# Designing a minibinder for an NC10 cupin domain protein

The target is a cupin type-2 domain-containing protein from an unclassified member of candidate division NC10, and the sequence here may cover just one domain. The binding site consists mostly of loops, with a short stretch of strand alongside.

Target sequence: MIIHTSAIEGYEPPLPRKGILKYLVDPEKTGAKSFVMGFTSIEPGTGTVLAQHPEEEAYYLLRGRARAMVGGEVKEVGPGTVIFIPSNARHQIDSLGPEPLEFVWTTSPQPKRLAPKENWKKIPPA

Starting binder, a helical chain of 90 residues: SEEDVENMTEEDVEALVDELVELLSLGIDDDSSEEEKKALYRVAKRLKKAAKKNPEFAKKNRNVQDLLAELAQIFAGPGLKKIKEEMENE

Backbone model:
Amino acid sequence: MIIHTSAIEGYEPPLPRKGILKYLVDPEKTGAKSFVMGFTSIEPGTGTVLAQHPEEEAYYLLRGRARAMVGGEVKEVGPGTVIFIPSNARHQIDSLGPEPLEFVWTTSPQPKRLAPKENWKKIPPA
Amino acid sequence: SEEDVENMTEEDVEALVDELVELLSLGIDDDSSEEEKKALYRVAKRLKKAAKKNPEFAKKNRNVQDLLAELAQIFAGPGLKKIKEEMENE
């Protein structure tokens, strides 16, 4: 599958995070078996819920400024930054602004269940 | 329990946050045991009550706010709504 992300349906996750989530590579859309890849945009002044999970995760930052926490290490970062999140490491990322924080992420292995996006407001493709 | 909530400090609330993050890391869903689902609900209920008792502290604690929002979504879903209803009637 070769597709521009503008053609992919997005979702608005529930508050407190304001932004967009797109599943880019997942079992349903692509038949992928080993990993999930997504795109996330987060409005300034908000961020992700403090999280921990057995799946390894990595981010690549595309746009904006962020405060990232992984395993207790905290750093302010910008575009071109790679963030590796080891298995079961606590992590959280905040959008500092003034522009939205945008990053791609990947998790492996695939989680038992993707986020419950069926209940989220959909954002149609461009 | 409910009595524990009345005497909770900020440090105790932070310990609840830690416990919830660990429980959520297990990926509790429809297929999880009733014991796991009930454990998650009990800790979520304790955090909700702590936030109601100490609203100014809860407003200032970003992780309390974030987790309460996430837990509300989880227990509104069809898989865990039934456990919530059962435990609220006990």

All structures and outcomes here are computed, so even the most believable effect on binding remains unmeasured.

The binder initially meets the target with helices 1 and 4. On helix 1, Asp18 pairs with target Arg90, Val21 rests against target Leu50, Ala51, Gln52 and Arg90, and Ser25 touches target Gln52. Helix 4 runs from the target's strand residues Gln92 and Asp94, past its Val49, to its Pro14. Each trial edits the working design, the best binder so far, and is compared with it.

## The faces of helices 1 and 4

What happens with Met8Leu/Asn63Asp, in helices 1 and 4? The variant ranks lower and is dropped. Binder Met8 has no lasting contact with the target, whereas Asn63 lies against target Leu50 and hydrogen-bonds to target Gln92. The variant cannot be placed reliably on the target, and this pair alone does not show which edit is responsible.

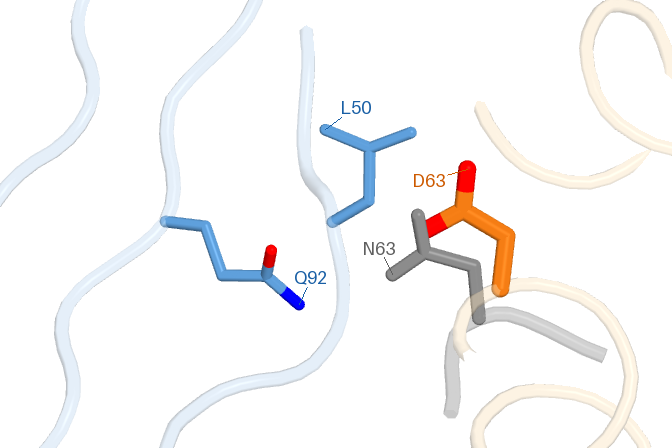
Asn63Asp beside target Leu50 and Gln92, with the old side chain gray, the new one orange and target residues blue. Here and below, any dashes link polar atoms that lie close in one sampled model; the discussion ignores those that don't recur across predictions.

How does Asp30Trp/Arg62Asp/Leu67Ser fare? It is predicted to be very harmful. Binder Asp30, in a loop, only grazes target Arg113. On helix 4, Arg62 forms a salt bridge with target Asp94 and a hydrogen bond to the Thr48 backbone, while Leu67 covers target Val49. No dependable arrangement emerges for the variant. Facing Asp94 with another acid and shrinking a nonpolar contact could both contribute.

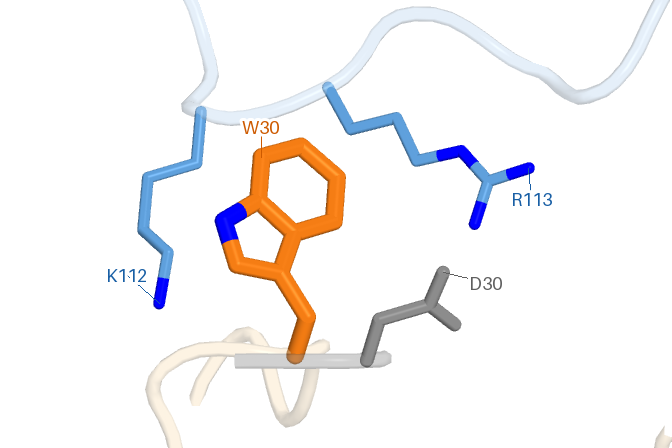
Asp30Trp near target Lys112 and Arg113, with the variant laid onto the earlier design's pose.

And Ser25Gly/Asp66Ala/Leu67Gln? The modelled interaction gets much weaker. In the working design, Ser25 touches target Gln52, Asp66 sits against target Pro16 and Val49, and Leu67 shares that valine. Trimming two side chains and making the third polar may leave too little packing surface, though the variant's position is too uncertain to tell.

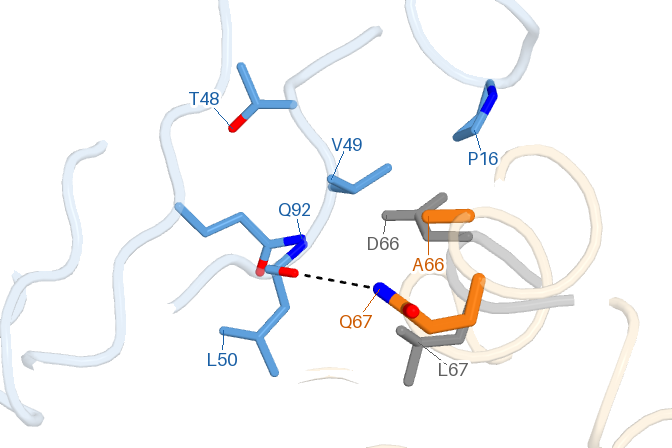
Asp66Ala and Leu67Gln with target Pro16, Thr48, Val49, Leu50 and Gln92.

What does Asn63Asp do alone? It ranks far lower, so this edit is sufficient to hurt the starting design. The contacts with target Leu50 and Gln92 give way to an uncertain placement. Aspartate has nearly the shape of asparagine, but it may be costly to hold its charge against a leucine and near the strand bearing target Asp94.

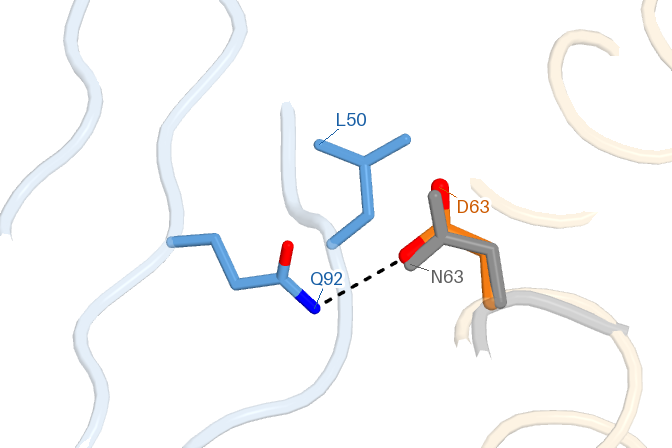
Asn63Asp next to target Leu50 and Gln92.

Where does Ser25Thr/Asp66Ile/Ala69Phe lead? The result is expected to be a much weaker binder. All three edits add bulk: at Ser25 by target Gln52, at Asp66 by target Pro16 and Val49, and at Ala69, which just brushes target Leu15 and Pro16. Crowding is possible, but without a trustworthy complex it remains a guess.

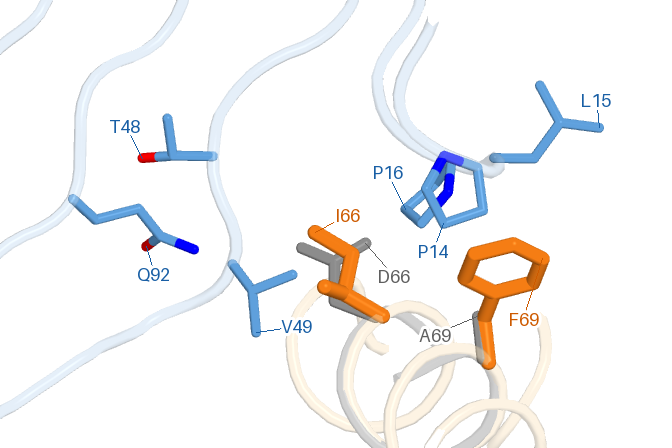
Asp66Ile and Ala69Phe by target Pro14, Leu15, Pro16 and Val49, with the variant laid onto the earlier design's pose.

What comes of Asp66Tyr, in helix 4? This edit is predicted to be strongly harmful here. An aromatic ring might seem a natural partner for target Pro16 and Val49, which the aspartate touches. Yet the variant finds no convincing position on the target, and the contacts offer no explanation.

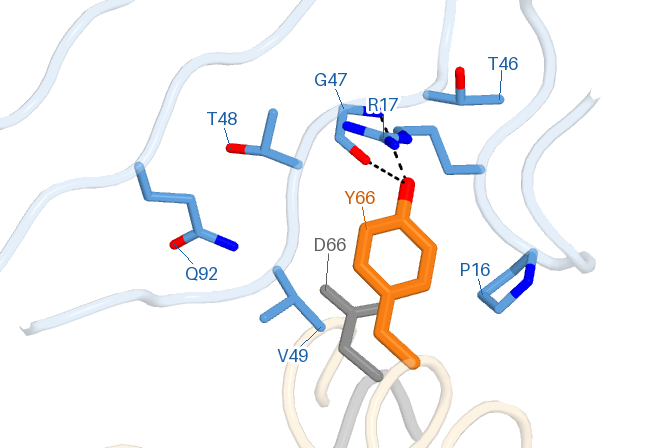
Asp66Tyr among target Pro16, Arg17, Gly47, Thr48 and Val49.

How about Glu22Arg/Ser25Thr/Arg62Gln? The variant ranks far lower, and its placement is unresolved. Binder Glu22 lies at the fringe of target Gln52 and Arg90, so an arginine there could be repelled. Threonine enlarges the side chain facing Gln52, and glutamine at 62 cannot form the salt bridge with target Asp94. These effects cannot be separated, and the starting binder remains the working design.

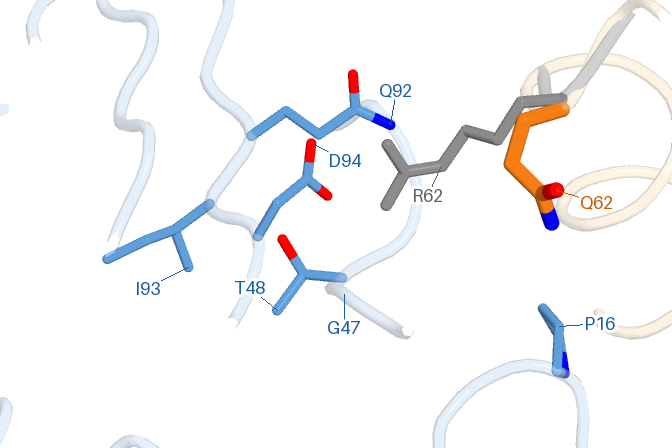
Arg62Gln near target Thr48, Gln92 and Asp94, with the variant laid onto the earlier design's pose.

## The binder's loops

What follows from Gln73Ser/Gly79Arg, in helix 4 and the loop after it? The modelled interaction gets stronger, and both edits enter the working design. Serine at 73 still touches target Pro14. Where Gly79 has no lasting contact, arginine lies along target Arg113 and Pro116 and forms a salt bridge with target Glu118. This new foothold plausibly outweighs the like charge of Arg113, although neither edit is tested alone.

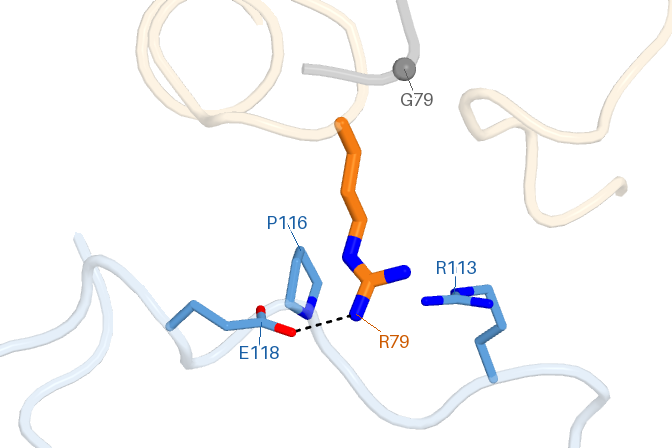
Gly79Arg with target Arg113, Pro116 and Glu118.

What is the effect of two loop edits, Asp29Asn/Pro78Ser? They are predicted to be harmful and are set aside. Binder Asp29 forms a salt bridge with target Arg113, while the neutral asparagine hydrogen-bonds to target Glu118 instead. Position 78 makes no steady contact either way. Binder Leu26 gains a backbone hydrogen bond to Arg113, but Ser25 leaves target Gln52 and Arg79 leaves target Pro116. The lost charge pair may matter, as may the extra flexibility of a loop without its proline.

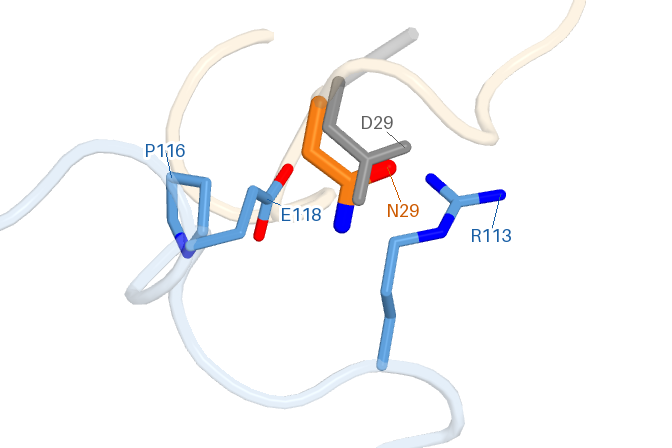
Asp29Asn with target Arg113, Pro116 and Glu118, the old binder laid onto the new pose.

## The middle of helix 4

How does Asp66Glu turn out? It ranks far lower. The charge is unchanged and the side chain only one carbon longer, yet the packing against target Pro16 and Val49 gives way to a complex too uncertain to interpret. Even a conservative edit can have a large predicted effect.

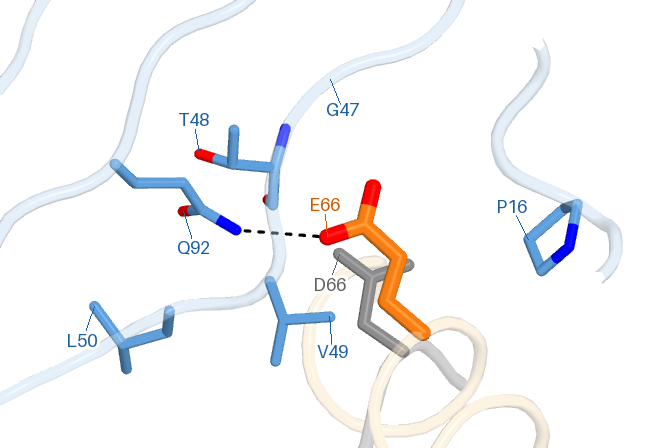
Asp66Glu near target Pro16, Gly47, Thr48 and Val49.

What about Ala69Leu? The variant is expected to be a weaker binder. Leucine rests against target Leu15 and Pro16, which alanine hardly reaches, but binder Val21 loses touch with target Gln52. The larger side chain may shift the binder, gaining a local contact at the expense of the overall fit.

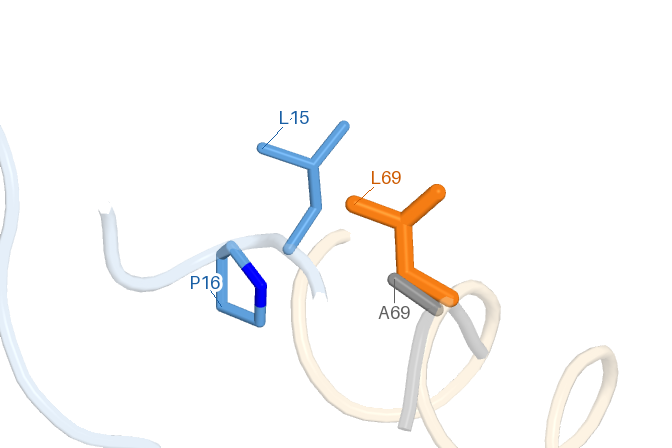
Ala69Leu beside target Leu15 and Pro16.

What does Leu67Phe bring? The modelled interaction gets weaker, so leucine stays. The ring keeps the contact with target Val49 and extends to target Leu50. Meanwhile, binder Asp18 loses its backbone hydrogen bond with target Arg90, and Ser25 parts from target Gln52. Added bulk on helix 4 again seems to unsettle helix 1.

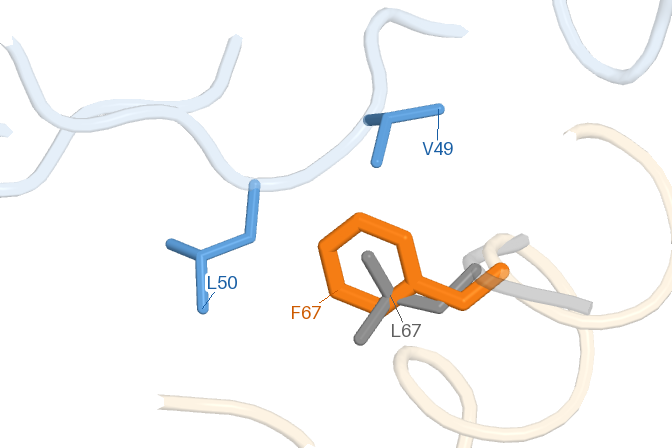
Leu67Phe with target Val49 and Leu50.

How does Asp66Tyr fare on the present working design? It is predicted to be helpful and is carried forward. Beyond the aspartate's contacts with target Pro16 and Val49, tyrosine reaches Arg17, Gly47 and Thr48 and hydrogen-bonds to the Gly47 backbone. Nearby, binder Ala69 settles against target Pro14, Glu70 leaves target Val49, and Arg62 trades its hydrogen bond to target Thr48 for one to Gln92.

The same edit ranks far lower on the starting binder, which differs only in lacking Gln73Ser/Gly79Arg. Perhaps that pair steadies the complex enough for the ring to find its place between the target's loops.

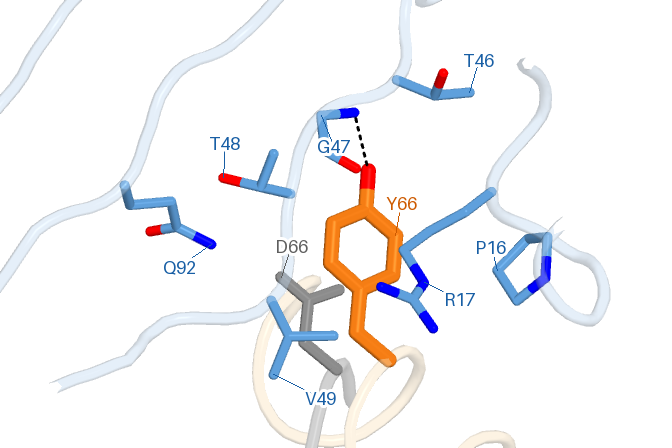
Asp66Tyr with target Pro16, Arg17, Gly47, Thr48 and Val49.

## Helix 4 and its surroundings

What results from Ser25His/Tyr66Gly/Glu70Asp? The variant is expected to be a far weaker binder. Histidine at 25 meets target His53 and Pro54 in place of Gln52, and aspartate at 70 keeps glutamate's salt bridge with target Arg17. Glycine at 66 scarcely reaches target Pro16 and Val49, and binder Asp18 and Val21 stop packing against target Arg90. Losing the ring is a likely cause, especially as glycine also tends to destabilize helices, but that edit is not isolated.

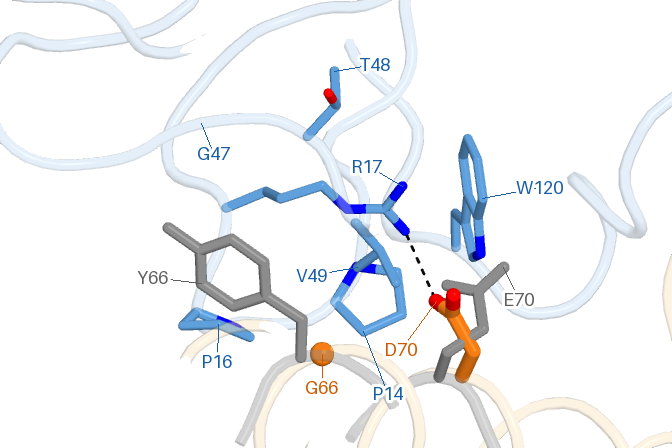
Tyr66Gly and Glu70Asp with target Pro16, Arg17, Gly47, Thr48 and Val49.

And Glu22Asp/Tyr66Phe? This pair ranks lower and is not kept. On helix 1, Asp22 gains a salt bridge with target Arg90, while Asp18 stops packing against that arginine. Phenylalanine at 66 touches the same target residues as tyrosine but has no hydroxyl to bond with the Gly47 backbone. That suggests the hydroxyl is useful, though the edit at 22 could share the responsibility.

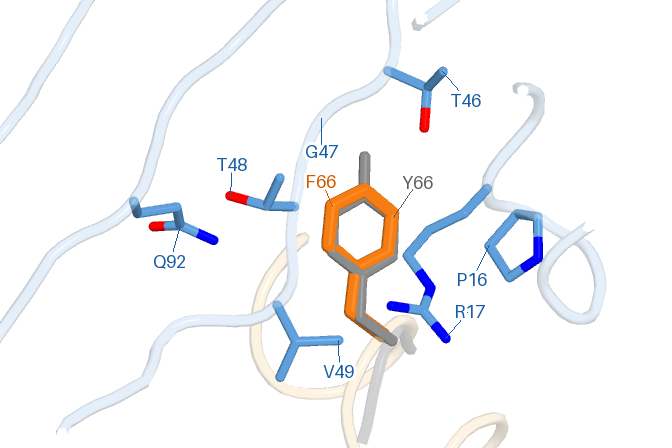
Tyr66Phe with target Pro16, Arg17, Gly47, Thr48 and Val49.

What happens with Asp29Tyr/Arg62Thr/Tyr66Phe? The modelled interaction gets much weaker. Tyrosine at 29 lies against target Lys112 and Arg113 and bonds to the latter's backbone, but gives up the salt bridge. Threonine at 62 loses arginine's hold on target Gln92 and Asp94, and Phe66 again lacks the bond to target Gly47. Together, these polar losses probably outweigh the added packing.

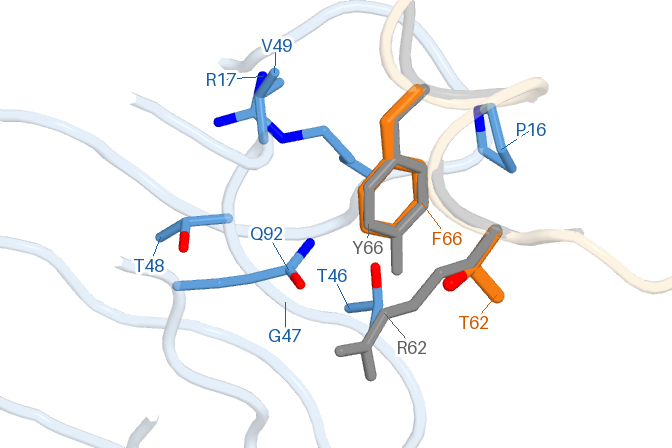
Tyr66Phe and Arg62Thr with target Pro16, Gly47, Val49, Gln92 and Asp94.

How does Glu56Ala/Arg62Lys/Gly77Ser compare? It ranks higher and becomes the working design. Position 56, in helix 3, stays clear of the target. Lysine at 62 gives up arginine's contacts with target Gln92 but keeps the salt bridge to Asp94. Serine at 77 rests on target Pro116, where glycine only skims target Asn119.

Elsewhere, binder Asp30 and Asp31 gain salt bridges with target Arg113 and Lys112, respectively, and Arg79 bonds to the backbone of target Leu114 while ceasing to pack against Glu118. A better fit along this target loop may explain the gain, but no single edit can claim it.

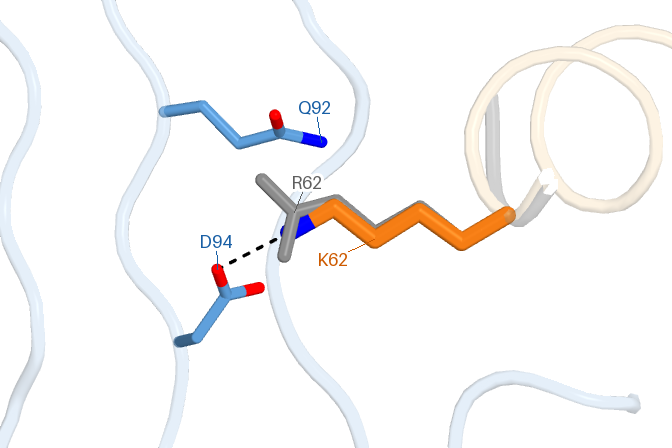
Arg62Lys with target Gln92 and Asp94.

What does Asn63Asp do in this setting? It is predicted to be harmful, and asparagine stays. Aspartate keeps both the packing against target Leu50 and the hydrogen bond to target Gln92. Farther away, however, the new bonds made by binder Asp30, Asp31 and Arg79 disappear. Local contacts do not explain the result, though a poorly tolerated negative charge would fit every trial of this edit.

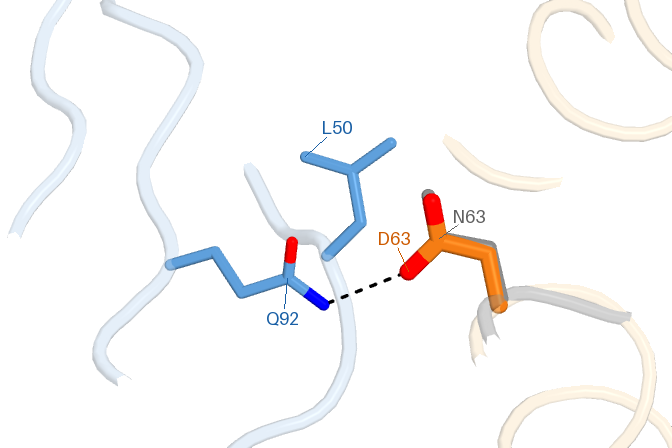
Asn63Asp with target Leu50 and Gln92.

## What this target wants from a binder

The best design overall carries Glu56Ala/Arg62Lys/Asp66Tyr/Gln73Ser/Gly77Ser/Gly79Arg. It ranks far higher than the starting binder, and its interface is predicted with confidence.

Final sequence: SEEDVENMTEEDVEALVDELVELLSLGIDDDSSEEEKKALYRVAKRLKKAAKKNPAFAKKNKNVQYLLAELASIFASPRLKKIKEEMENE

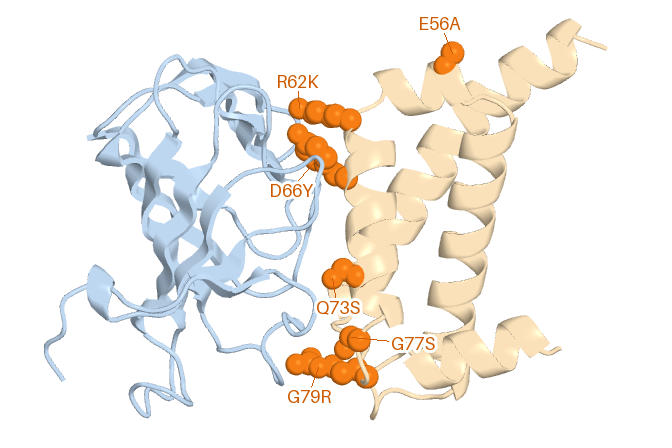
The whole final complex, with the target pale blue, the binder pale orange and the side chains that differ from the start as orange spheres.

On helix 4, the predictions favor a positive side chain at binder position 62 to meet target Asp94, and neutral asparagine at 63 beside target Leu50 and Gln92. Tyrosine at 66 offers a ring for target Pro16 and Val49 and a hydroxyl for the Gly47 backbone, but it is favored only with Ser73 and Arg79 present. Leucine at 67 and alanine at 69 are preferred to the larger residues tried, and Glu70 pairs with target Arg17.

Around this center, the favored design holds target Arg90 with binder Asp18, Val21 and Glu22, and meets target Lys112 and Arg113 with the acidic loop of Asp29, Asp30 and Asp31. Binder Ser73 hydrogen-bonds to target Asn119 and Trp120, while Ser77 and Arg79 lie against target Pro116. The evidence for these positions comes from modelled contacts and combined edits, so their individual worth is less certain.

The predictions argue against aspartate at 63, glutamate at 66 and extra bulk at 67 or 69. They also disfavor the combinations that remove the charge at 29 or 62, or replace Tyr66. A new contact is best judged by what happens across the whole interface, and an edit that ranks poorly in one design may deserve another trial once the binder has changed.